The target is guanylate kinase.

Target sequence: MRRGVLLYGPPAAGKDTVTAALTELDSGYVLFPRLKIGTGKTRGYRMGTPEQLADLEARGDVIYRNDRYGNVYVVDRPGLDDVLDGGRTPVVHLGQMAGVERVAALFPARWVRVLLWCSKETTARRSPGRGDTDTVARLAAWDATQADLADHPQAGWELRIDTETTAPREAARSIDHLVRSTSSGS

Starting binder sequence: QKKYNLSPEQEEQIEFLKRKFEKTLREEGYEDMLQDAGVSLEELMEAYDEFRRELFASGKYNQ

Backbone model:
Amino acid sequence: MRRGVLLYGPPAAGKDTVTAALTELDSGYVLFPRLKIGTGKTRGYRMGTPEQLADLEARGDVIYRNDRYGNVYVVDRPGLDDVLDGGRTPVVHLGQMAGVERVAALFPARWVRVLLWCSKETTARRSPGRGDTDTVARLAAWDATQADLADHPQAGWELRIDTETTAPREAARSIDHLVRSTSSGS
Amino acid sequence: QKKYNLSPEQEEQIEFLKRKFEKTLREEGYEDMLQDAGVSLEELMEAYDEFRRELFASGKYNQ
């Protein structure tokens, strides 16, 4: 059975920390490396070209595309197939409900949808202490995520985790339990 | 729209700080976090503008 995890939440909610804890629990959990066309950070991505993107679009293989800041970020069908065909469980980080909905609807797998959350006050406290630039950026991202979630009141979540009160290992065990669950059969 | 009764010098300083902020965003690599959350550059620059105006109007940042 093809299975995956969708982690949704604001940037300070701990998506990277929970993913690291999942991988430590079972090395079959891997961060899904989105295809990135552009510049800047390369860690955690598969870096691609405009030609690769055009080919994916021509085949109907772009599941979710996000264009911002001169870059394009893609959840692609071949990328998900590669992870799953290796017998692994992709962990997809998403900050917008449009991405969660498209991946869940357009890629056939059993998706465990996880809402990771922390308060705006905690997001401010979790800033690295680099002054106003980091704080303003993180709080703007928090506000955008809160509005995005509020605009999708019908969203279904297999799991909601308050990362202020739940340790990363505990969160990982809860997610892993749902991924391994056989009770949703029929 | 909220007004802040700022001096012309404070208005000029805000514009200078906004240009510096935008440069810092690119240099420090915030684009991935911001794209993930769906924050446009315009929305972010408005948030920063508001942040600076509130600080100047409050007098706390000038201390």

All structures and binding effects described here are predicted by a model, and none is an experimental finding.

Problem: The starting minibinder is the current lead. How does it respond to L25→F + L44→F, in helices 1 and 3?

Solution: The pair is predicted to weaken binding. Both larger side chains find partners: F25 reaches target Y69, and F44 adds target A137 to its contact with V136. However, binder F21 loses target V136, binder T24 loses target T133, and binder Y30 loses its hydrogen bond to target D134. The added bulk may displace these neighbors, at a cost that new polar contacts elsewhere do not repay.

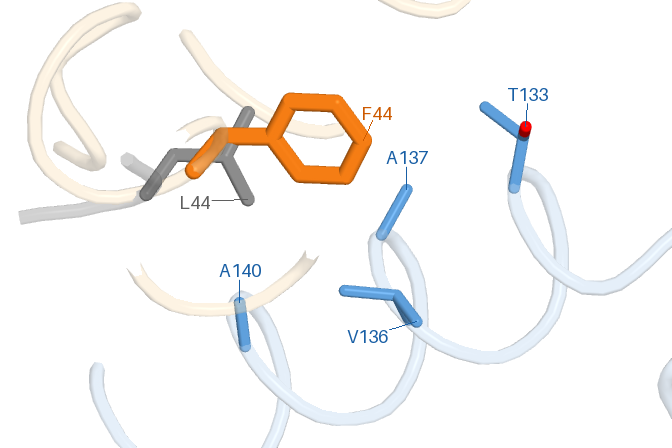
L44→F near target T133, V136 and A137, with the old side chain gray, the new one orange and target residues blue. Dashes in these pictures mark polar contacts in a single prediction; the text follows the consensus of the predictions, so the two can differ.

Problem: What does Q35→Y, in binder helix 2, do to the complex?

Solution: It is predicted to destabilize the complex greatly. Q35 hydrogen-bonds to target N66, makes backbone hydrogen bonds with N66 and Q96, and lies against R68, Y69 and Y73. Tyrosine keeps only the R68 and Y69 contacts, while binder E31, L34 and V39 lose their hold on Y69. The ring is probably too large for this site.

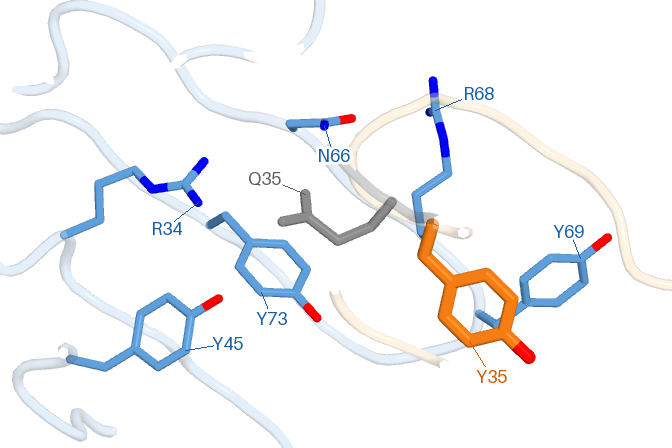
Q35→Y among target N66, R68, Y69 and Y73.

Problem: How does L34→I + D36→E, both in helix 2, compare with the current lead?

Solution: This mutant is inferior by the score. Isoleucine retains leucine's contact with target Y69 but loses A137. Binder D36 forms salt bridges with target K15 and R34, whereas the longer glutamate keeps only K15 and exchanges a hydrogen bond to target G95 for a backbone one with Q96. Shape seems to matter even when chemistry is conserved, though either substitution could be responsible.

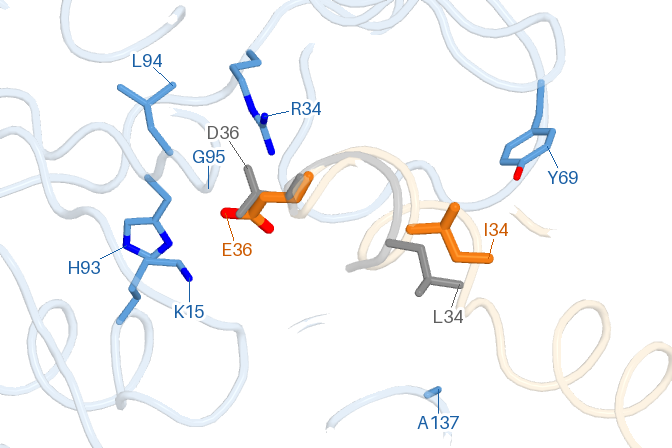
L34→I + D36→E near target K15, R34, Y69 and A137.

Problem: What follows from E31→K + D36→N in helix 2?

Solution: Affinity is expected to fall sharply. In the current lead, E31 touches target Y69 and D36 pairs with two basic target residues. The mutant cannot be placed reliably, so its contacts are unknown. Removing two negative charges and adding a positive one plausibly suits this basic surface poorly.

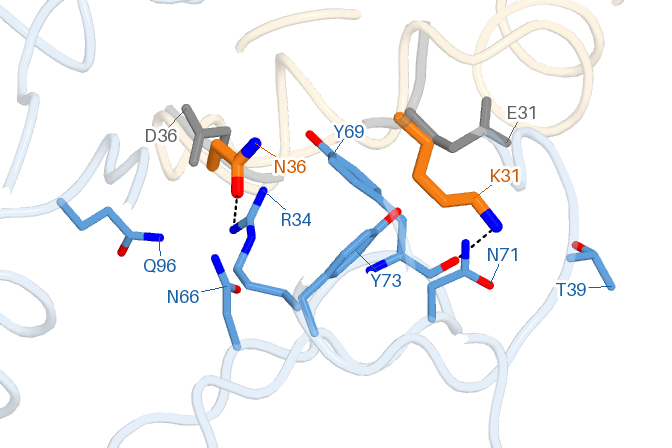
E31→K + D36→N with target R34, N66, Y69 and Y73.

Problem: How does the binder fare with M33→K in helix 2?

Solution: The substitution is predicted to weaken binding. Methionine nestles against target P11, A137 and R138. Lysine gives up that packing and brings a positive charge close to R138, so repulsion and lost nonpolar contact probably both contribute.

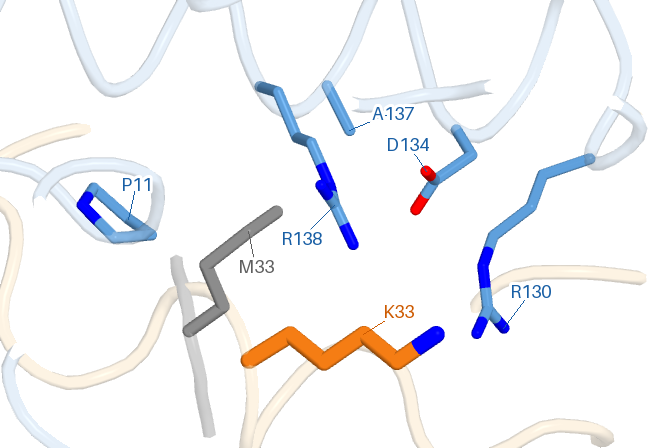
M33→K near target P11, A137 and R138.

Problem: What is the effect of F21→V in helix 1?

Solution: A less stable complex is predicted. The phenylalanine ring covers target T133 and V136, while valine only grazes T133. Although still hydrophobic, it appears too short to span the gap to the target helix.

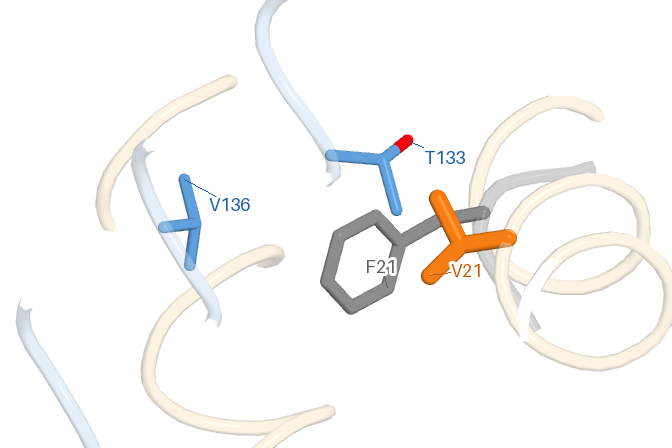
F21→V opposite target T133 and V136.

Problem: Where does F51→I, in helix 3, stand against the current lead?

Solution: By the score, it is inferior. F51 rests against target D132 and V136, and isoleucine reaches only V136. A new contact between binder L25 and target T133 apparently cannot make up for the missing ring.

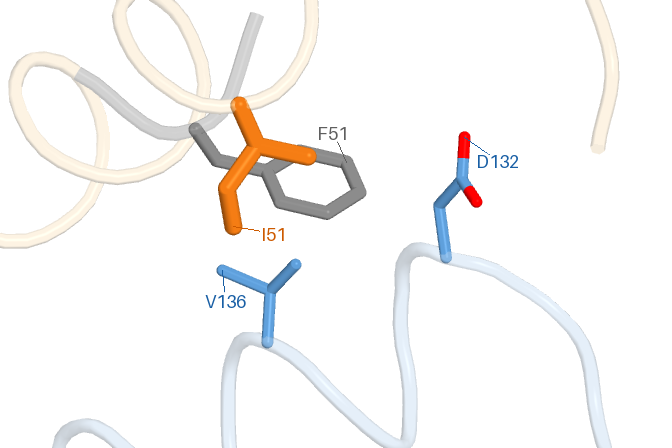
F51→I beside target D132 and V136.

Problem: What happens with M33→L + Q35→K in helix 2?

Solution: Together they are expected to reduce affinity. Leucine keeps target P11 and R138 but loses A137. K35 touches target Y45 and Y73 and retains the backbone bond with N66, but loses the one with Q96 and puts its charge beside target R34. Binder D32 also lets go of Y73. Charge repulsion is a plausible cause, although the lysine is not tested alone.

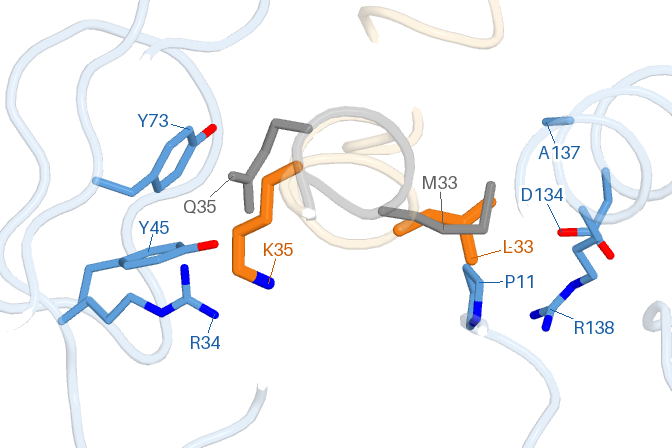
M33→L + Q35→K with target P11, R34, Y45, Y73 and R138.

Problem: How does Y48→L in helix 3 affect binding?

Solution: It is predicted to weaken binding severely. Both side chains touch target V136, so the direct contact does not explain the result. Nearby, binder F21 and T24 lose target V136 and T133, respectively, and binder Y30 loses its hydrogen bond to target D134. The tyrosine may help hold this whole group in position.

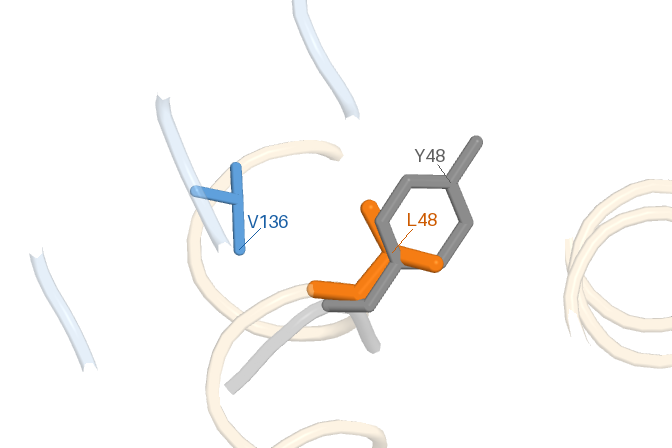
Y48→L next to target V136.

Problem: What comes of L34→M + L41→R, in helices 2 and 3?

Solution: The pair is predicted to strengthen binding, and this mutant becomes the current lead. M34 touches target Y69 and A137 just as leucine does, and R41 preserves both the packing and the backbone hydrogen bond with Y69. A few contacts elsewhere disappear, so the contacts leave the gain unexplained. Flexible side chains may settle more comfortably around Y69, but neither substitution can be credited separately.

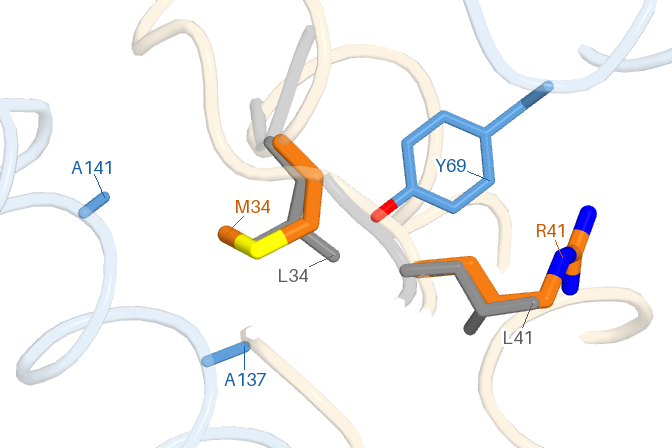
L34→M + L41→R near target Y69, A137 and A141.

Problem: With M34 and R41 carried forward, what does D36→K do in helix 2?

Solution: It is expected to lower affinity. Lysine keeps the backbone hydrogen bond with target Q96 but forfeits aspartate's salt bridges to target K15 and R34 and its hydrogen bond to G95. This lone substitution supports the idea that the basic pocket prefers a negative charge.

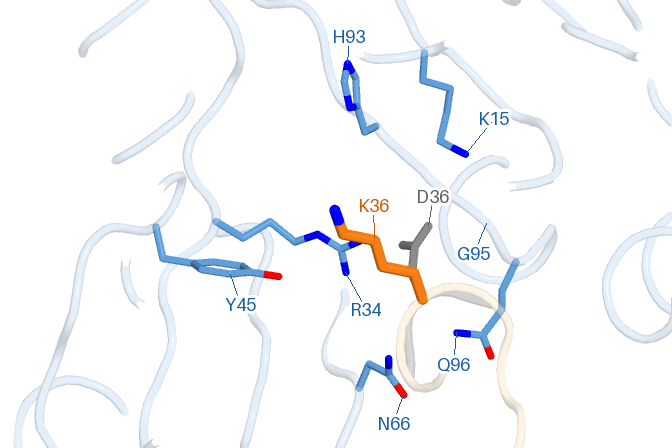
D36→K among target K15, R34, G95 and Q96.

Problem: How does Q35→A in helix 2 compare with the current lead?

Solution: It is superior by the score and becomes the current lead. Alanine gives up the side-chain hydrogen bond to target N66, yet keeps the backbone bonds with N66 and Q96 and the contacts with R68 and Y73. Binder D32 regains its packing against Y73, although binder D36 loses target K15 and G95, and binder M33 loses target A137. A small side chain may let the backbone sit more easily here, which would also fit the results with tyrosine and lysine.

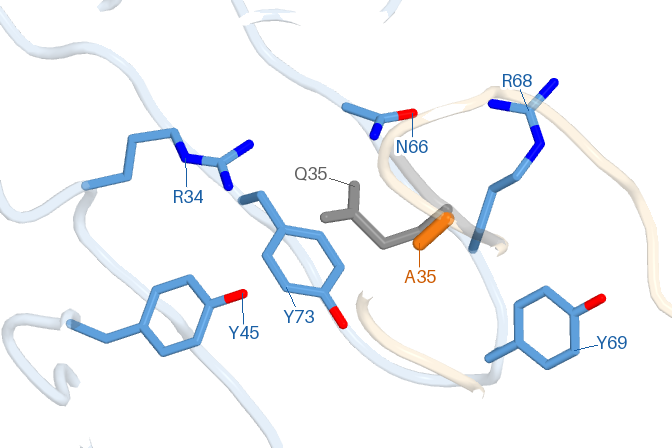
Q35→A among target N66, R68, Y69 and Y73.

Problem: The current lead now carries M34, A35 and R41. What is the result of adding D36→A + F51→M, in helices 2 and 3?

Solution: The combination is predicted to destabilize the complex. A36 keeps the backbone bond with target Q96 but cannot form the salt bridge to target R34. M51 touches target D132 but misses V136. Each substitution removes a contact, and their shares of the loss cannot be separated.

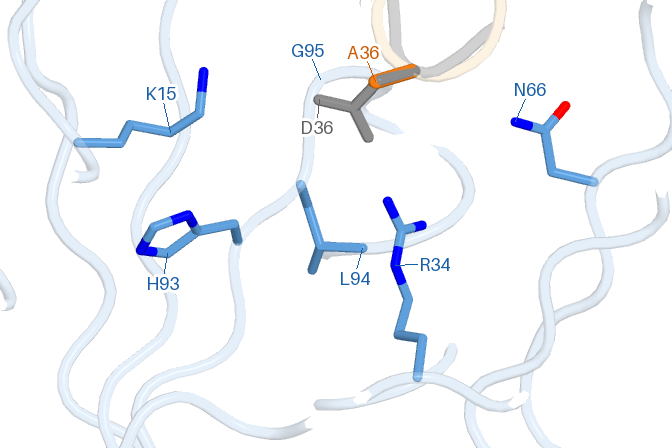
D36→A near target K15, R34 and G95.

Problem: How does the binder respond to M33→I + A35→I in helix 2?

Solution: A large drop in affinity is expected. I33 still meets target P11 and R138, and I35 still meets R68 and Y73, but the backbone bond with target N66 is gone. Binder Y30 loses its hydrogen bond to target D134, and binder E31 replaces D32 as the partner of target K36. Two β-branched side chains, which helices accommodate less readily, may shift this segment, and I35 may also crowd its site.

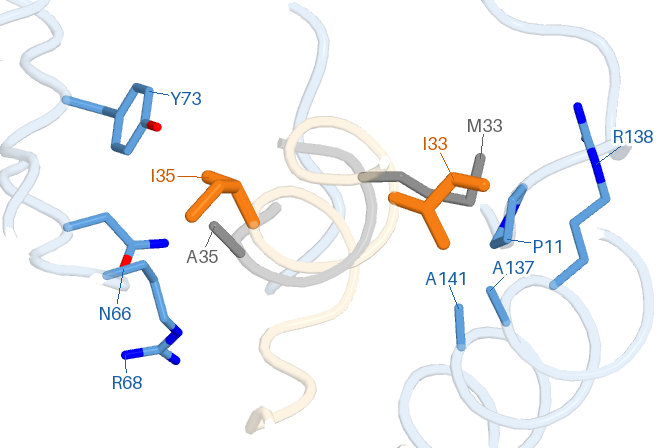
M33→I + A35→I with target P11, N66, R68, Y73 and R138.

Problem: What does F21→E in helix 1 mean for binding?

Solution: Weaker binding is predicted. Glutamate gains a hydrogen bond to target T133 but loses the ring's packing against T133 and V136, and binder T24 also loses T133. Taken with the valine result, this suggests that broad nonpolar coverage is worth more here than a hydrogen bond.

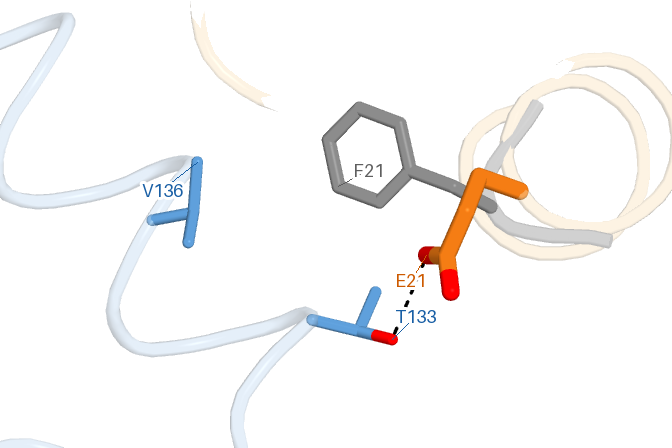
F21→E opposite target T133 and V136.

Problem: How does D32→I in helix 2 fare?

Solution: The score places it below the current lead. Aspartate forms a salt bridge with target K36 and a hydrogen bond with Y73, while touching Y45 and Y73. Isoleucine lies against target K41, Y45 and Y73 but makes neither polar interaction. The extra packing seems a poor trade for them.

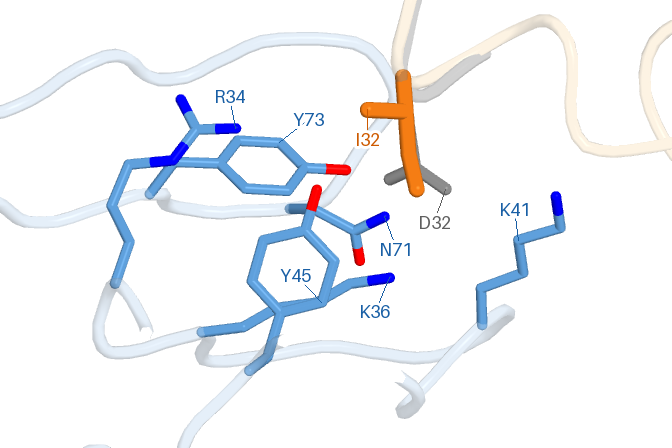
D32→I among target K36, K41, Y45 and Y73.

The best design overall carries L34→M + Q35→A + L41→R. It is far superior to the starting binder by the score, and its interface is predicted with confidence.

Final binder sequence: QKKYNLSPEQEEQIEFLKRKFEKTLREEGYEDMMADAGVSREELMEAYDEFRRELFASGKYNQ

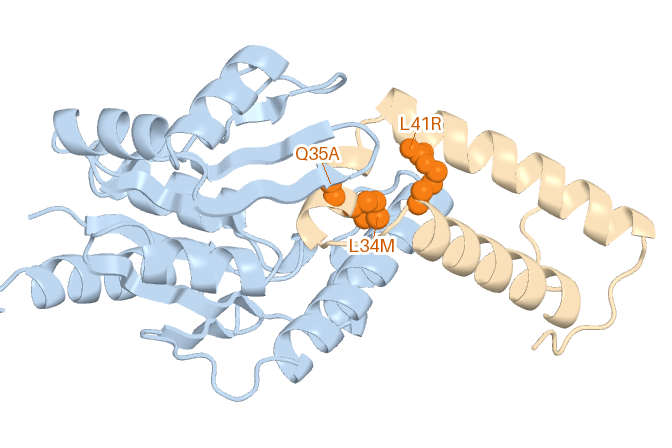
The final complex, with the target pale blue, the binder pale orange and the side chains that differ from the start as orange spheres.

The predictions favor a binder whose helix 2 supplies two short acidic side chains, D32 for target K36 and Y73, and D36 for target R34. Between them, binder position 33 suits an uncharged methionine against target P11 and R138. Position 35 does best as alanine, with its backbone bonded to target N66 and Q96. Binder M34 and R41, favored as a pair, both lie against target Y69, which also makes backbone hydrogen bonds with binder residues 39 to 41.

Along the target helix from D132 to A137, the predictions favor aromatic rings at binder positions 21, 48 and 51, with Y48 the costliest of the three to replace. Binder Y30 and R52 add polar links to target D134 and D132, though neither is varied here. The changes to avoid are shrinking those three rings, removing the acids at binder positions 32 and 36, placing lysine at 33 or 36, putting bulk at 35, and enlarging 25 and 44 together.